Side-chain substitutions in a nanobody against citrate lyase acyl carrier protein

This site on the bacterial citrate lyase acyl carrier protein posed a mixed chemical problem. A strand offered backbone hydrogen-bonding groups and an aromatic ring, while the adjoining helix placed charged side chains next to hydrophobic ones. A binder had to cover the nonpolar surface without leaving polar groups cut off from both water and a partner.

Target sequence: MMSVIDKEENTRKVGQAGTLEPNDVLIRVEPRETGSGVFIDLTSSVKDQYGEAIRRSLLAVVAEQKASDIYITVIDRGAFDCTIRARLLTALTQAGAVGKRRPSAGK

Starting nanobody (VHH) sequence: EVQLVESGGGLVQPGGSLRLSCAASGFTFSSINMSWVRQAPGKGLEWIGRISTGGSTKYNPSLQSLVTISRDNSKNTLYLQMNSLRAEDTATYYCAREFDDVPGVYDYWGQGTTVTVSS

Residues were numbered sequentially along each chain, not by an antibody convention. In the starting model, the nanobody's CDR3 loop paired with the backbone of target Val38 and Ile40 and reached the helix at Arg55, Arg56 and Leu59. Its framework residues Val37, Leu45 and Trp109 gathered around target Phe39.

Every structure and every effect on binding described here came from computation rather than experiment. Each candidate was built on the template, meaning the best design up to that point, and compared with it.

1. The first candidate combined Gly104→Ser and Asp107→Phe in CDR3. Gly104 had formed a backbone hydrogen bond with target Val38, while Asp107 had only grazed target Ile40 and Arg55. With these substitutions, the modelled complex seemed more tightly bound, and it became the template. Ser104 kept the backbone bond, and Phe107 rested against target Ile40, Arg55 and Leu58, although binder Val105 lost contact with Ile40. The ring probably covered nonpolar surface that aspartate could not, but this comparison did not separate the substitutions.

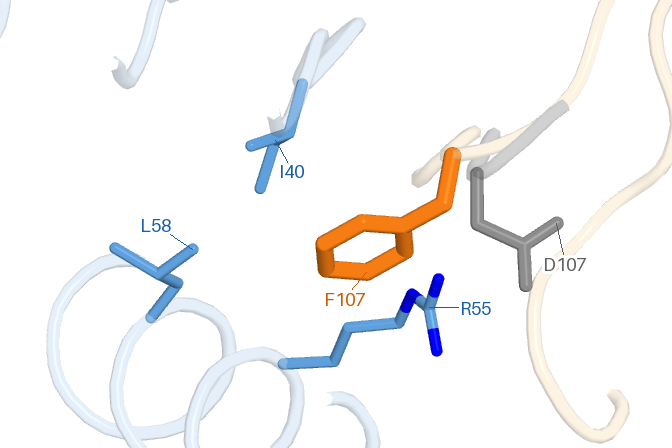
Asp107→Phe is shown with the old side chain in gray, the new one in orange, and target Ile40, Arg55 and Leu58 in blue. Only one of the repeated predictions is pictured each time, with dashes for its possible hydrogen bonds; a bond that most other predictions lack is treated as absent in the text.

2. Asp100→Ser was paired with Phe107→Glu. Asp100 had made a salt bridge to target Arg56, and Phe107 had covered target Ile40, Arg55 and Leu58. The pair was predicted to be strongly unfavorable for binding. No reliable bound arrangement emerged, so either removing the salt bridge or replacing the ring with a charge could have been responsible.

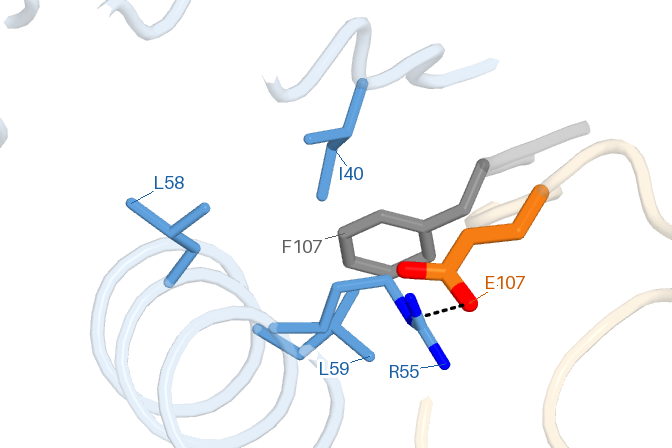
Phe107→Glu is shown with target Ile40, Arg55, Leu58 and Leu59.

3. Phe107→Thr alone replaced the ring lying against target Ile40, Arg55 and Leu58. The computed outcome for engagement of the target was a loss. Thr107 still touched Ile40 and Arg55 and added a backbone hydrogen bond to Arg55, but it did not reach Leu58, and binder Tyr108 lost its hydrogen bond to Arg55. In this setting, the new bond apparently did not repay those losses.

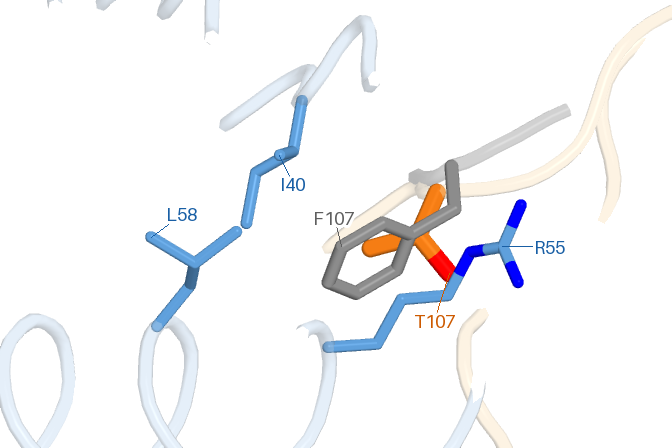
Phe107→Thr is shown with target Ile40, Arg55 and Leu58.

4. Phe107→Asp put the starting residue back in place of the ring that contacted target Ile40, Arg55 and Leu58. Predicted affinity fell sharply relative to the template, and the nanobody could not be placed with confidence. Because Ser104 was still present, this suggested that phenylalanine had supplied the first candidate's gain. A short carboxylate probably suited this largely nonpolar patch poorly, despite the nearby arginine.

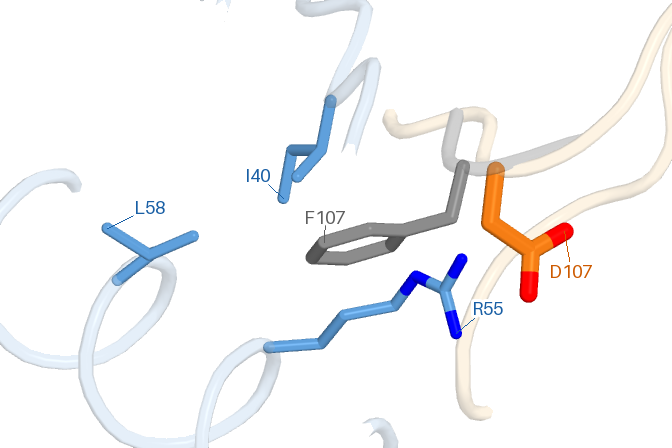
Phe107→Asp is shown with target Ile40, Arg55 and Leu58.

5. Ser104→Tyr came with Phe107→Glu. Ser104 had bonded to target Val38 through its backbone, and Phe107 had occupied the patch around target Ile40. In terms of predicted binding, this was a large step backward from the template, with no dependable model of the complex. It fitted the poor showing of acids at position 107, although the bulky tyrosine may also have contributed.

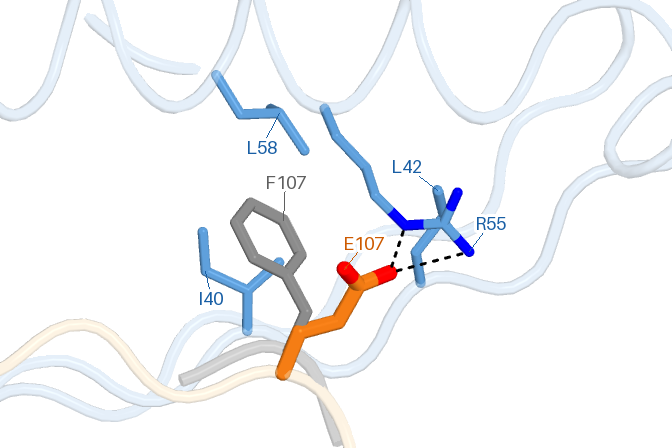
Phe107→Glu is shown with target Ile40, Leu42, Arg55 and Leu58.

6. Phe107→Leu and Tyr108→Gln replaced neighboring aromatic residues. Both had leaned on target Arg55, to which Tyr108 had also hydrogen-bonded. With this pair, the complex was predicted to be much more loosely bound, and its geometry was uncertain. Keeping position 107 hydrophobic was evidently not enough here. The flat rings may have suited the arginine better, but neither substitution was tested alone.

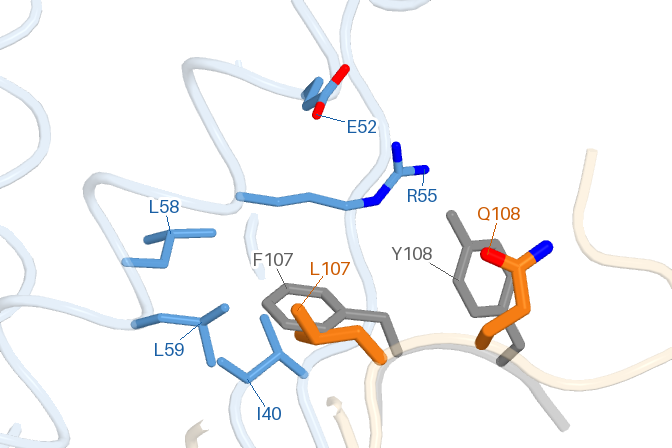
Phe107→Leu and Tyr108→Gln are shown with target Ile40, Glu52, Arg55, Leu58 and Leu59.

7. Phe99→Ser was combined with Phe107→Thr. Phe99, in CDR3, had lain across target Arg55, Arg56 and Leu59, and Phe107 against Ile40, Arg55 and Leu58. The combination was predicted to be strongly favorable for binding and became the template. Ser99 touched only Leu59, while Thr107 met Ile40 and Leu59 and made a backbone hydrogen bond to Arg55. Binder Tyr108 lost its bond to Arg55, but binder Ser35, Leu45 and Trp47 gained contacts with target Phe39, Arg32 and Glu33, respectively. Since only Ser99 distinguished this design from candidate 3, it accounted for the gain in the Thr107 background. Removing its bulky predecessor may have let the whole nanobody settle more closely.

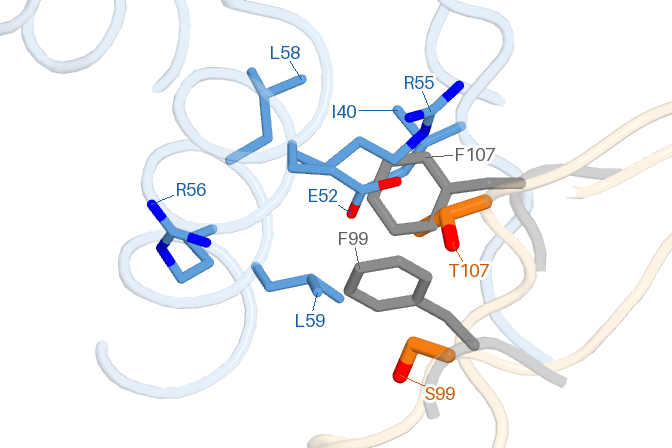
Phe99→Ser and Phe107→Thr are shown with target Ile40, Glu52, Arg55, Arg56, Leu58 and Leu59.

8. Val105→Asp and Thr107→Asn came next. Val105 had sat among target Val38, Ile40 and Leu59, while Thr107 had shared Ile40 and Leu59 and bonded to Arg55. The computed outcome for target engagement was a large loss, leaving no trustworthy structure to inspect. Burying a charge between strand and helix would probably be costly, although the asparagine's share remained unknown.

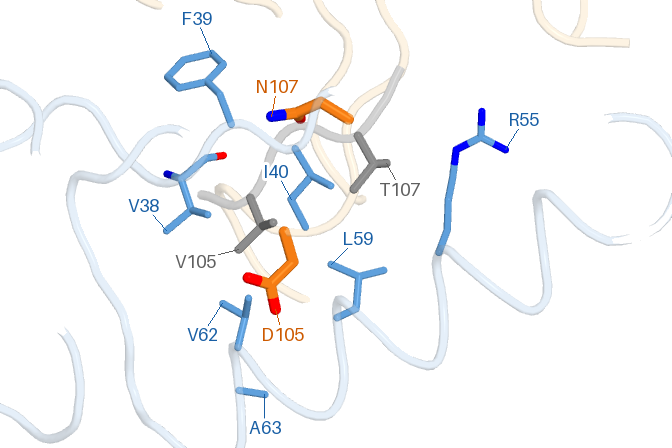
Val105→Asp and Thr107→Asn are laid onto the template's pose, beside target Val38, Ile40, Arg55 and Leu59.

9. Val102→Leu and Val105→Ile enlarged hydrophobic residues in CDR3. Val102 had touched target Leu59 and Ala63, and Val105 target Val38, Ile40 and Leu59. For this variant, predicted affinity fell steeply relative to the template. All those contacts persisted, and Ile105 also reached target Val62, so the contacts did not explain the result. Crowding was one possibility.

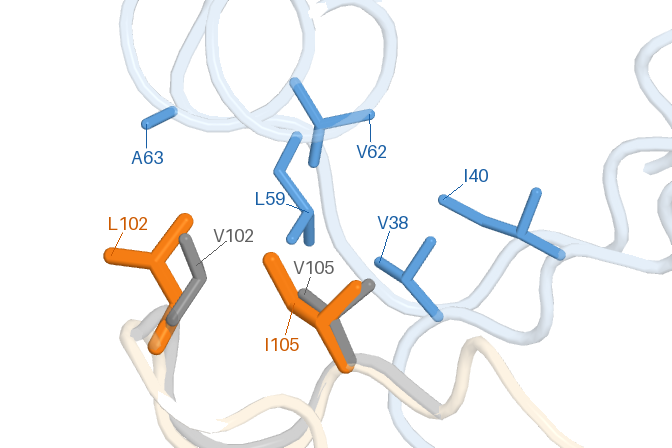
Val102→Leu and Val105→Ile are shown with target Val38, Ile40, Leu59, Val62 and Ala63.

10. Val102→Asn accompanied Tyr106→Met. Val102 had contacted target Leu59 and Ala63, while Tyr106 had paired with the backbone of target Val38 and Ile40 and rested on Phe39. In predicted binding, the candidate was a long step back from the template, and its placement was unresolved. A polar amide on the nonpolar helix surface and the loss of a ring beside Phe39 were both plausible causes.

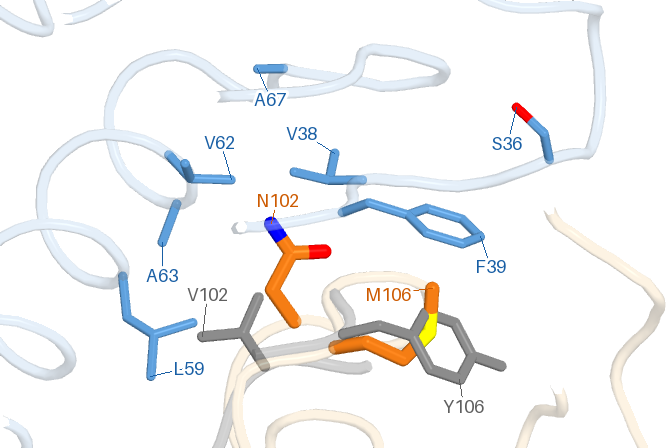
Val102→Asn and Tyr106→Met are shown with target residues including Val38, Phe39, Leu59 and Ala63.

11. Val105→Leu was joined by Tyr108→Trp. Val105 had nestled against target Val38, Ile40 and Leu59, and in this template Tyr108 had hydrogen-bonded to target Glu52 and touched Arg55. With both substitutions, the computed complex seemed far more loosely bound. No convincing binding geometry was found. Both replacements were larger, so either might have exceeded the available room.

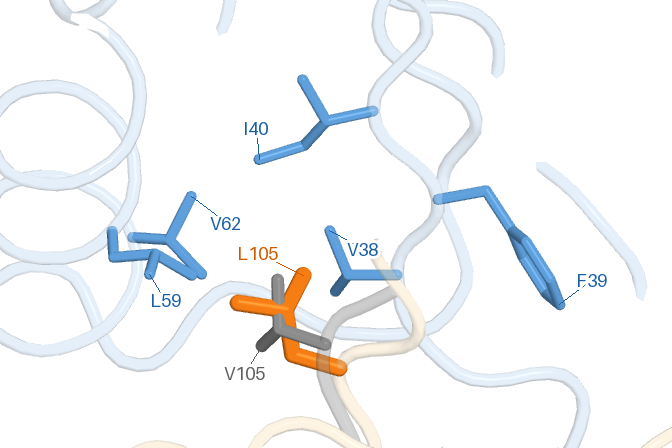
Val105→Leu is shown with target Val38, Phe39, Ile40, Leu59 and Val62.

12. Val105→Ile alone added a carbon to the side chain lying among target Val38, Ile40 and Leu59. The substitution was predicted to be unfavorable for binding. Ile105 reached target Val62, but both it and binder Thr107 lost contact with Leu59. Valine therefore seemed the better size for this space, and the greater loss in candidate 9 suggested that Leu102 had added a cost there.

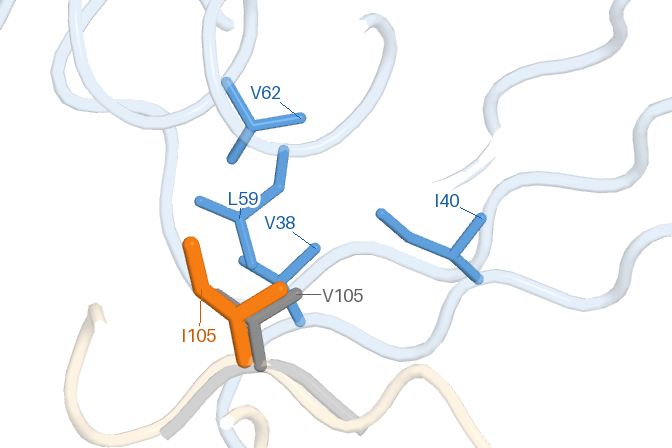
Val105→Ile is shown with target Val38, Ile40, Leu59 and Val62.

13. Asp101→Glu lengthened a CDR3 residue that had made no consistent contact with the target. The predicted outcome for engagement was an improvement, and this candidate became the template. Glu101 formed salt bridges with target Arg55 and Arg56 and lay against Leu59. Binder Tyr108 regained its hydrogen bond to Arg55, while Thr107 lost its backbone bond to that residue. The extra methylene probably brought the same negative charge within reach of the arginines.

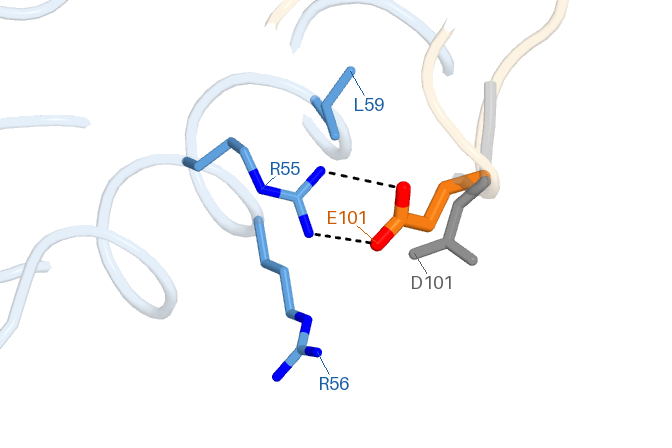
Asp101→Glu is shown with target Arg55, Arg56 and Leu59.

14. Ser35→Met changed a small CDR1 residue that had touched target Phe39. Predicted affinity dropped far below that of the template. Met35 merely brushed target Ser36. Elsewhere in the binder, Trp47 lost contact with Phe39, Arg50 lost its hydrogen bond to the backbone of target Gly35, and Glu101 lost its salt bridge to target Arg55. Such scattered losses suggested that the longer side chain had shifted the nanobody on the site.

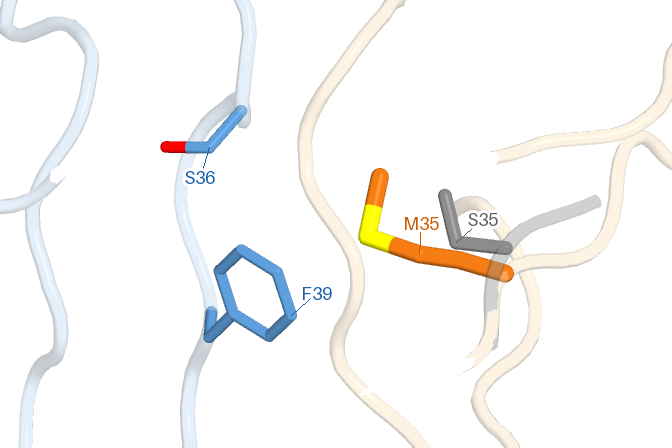
Ser35→Met is shown with target Ser36 and Phe39.

15. Tyr106→Met was now tested alone, at the residue that had paired with target Val38 and Ile40 and contacted Phe39. In terms of computed binding, it was a major step backward from the template, with no credible bound structure. Methionine can form the same backbone hydrogen bonds, so the ring's shape and packing were probably what was missing.

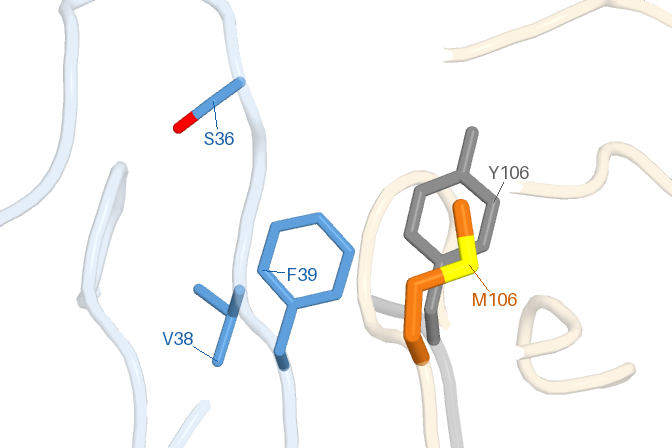
Tyr106→Met is shown with target Ser36, Val38 and Phe39.

16. Tyr106→Phe removed only the hydroxyl from the residue lying along target Val38, Phe39 and Ile40. With this substitution, the modelled complex seemed more loosely bound. Phe106 kept the backbone bonds and the Phe39 contact, but binder Glu101, Thr107 and Tyr108 respectively lost a salt bridge, packing and a hydrogen bond with target Arg55. New contacts apparently did not compensate: binder Arg50 bonded to the backbone of target Ser36, Thr107 made a backbone bond to Arg55, and Tyr108 touched target Glu52. The hydroxyl had no evident partner on the target, so its role may have been indirect.

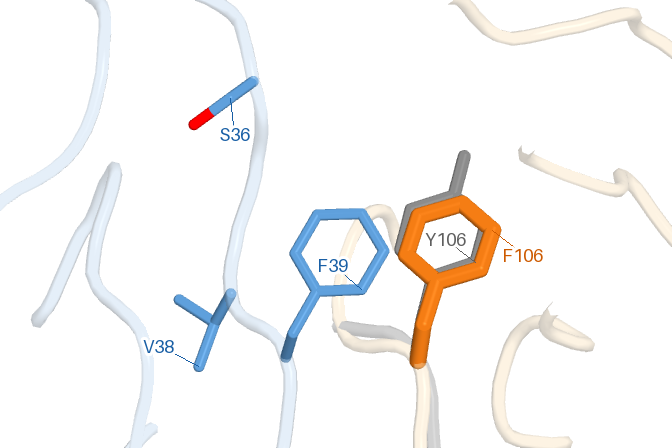
Tyr106→Phe is shown with target Ser36, Val38 and Phe39.

The best design overall was candidate 13, which was predicted to bind far better than the start. It carried Phe99→Ser, Asp101→Glu, Gly104→Ser and Asp107→Thr, and its interface was modelled with confidence.

Final sequence: EVQLVESGGGLVQPGGSLRLSCAASGFTFSSINMSWVRQAPGKGLEWIGRISTGGSTKYNPSLQSLVTISRDNSKNTLYLQMNSLRAEDTATYYCARESDEVPSVYTYWGQGTTVTVSS

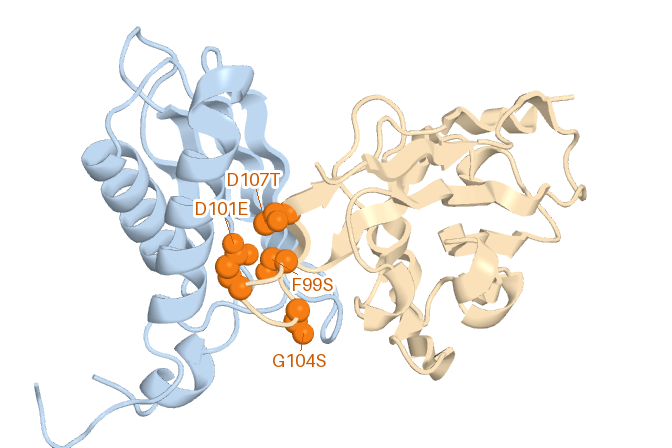
The whole final complex is shown with the target in pale blue, the binder in pale orange and the side chains that differ from the start as orange spheres.

Along the target's strand, the predictions favored backbone pairing from binder positions 104 and 106 to Val38 and Ile40. Position 106 did best with an aromatic ring, preferably tyrosine, while serine at 104 showed no separate benefit. Binder Val37, Leu45, Trp47 and Trp109 surrounded target Phe39 but were never varied, and at nearby position 35 a small serine was much preferred to methionine.

Toward the helix, the predictions favored compact valines at binder positions 102 and 105, a small serine at 99 alongside threonine at 107, and a glutamate at 101 long enough to reach target Arg55 and Arg56. Binder Tyr108 also engaged Arg55, although it was only ever replaced together with another residue. The predictions argued against acids at 107, extra bulk at 35, 102 or 105, and removal of the ring at 106.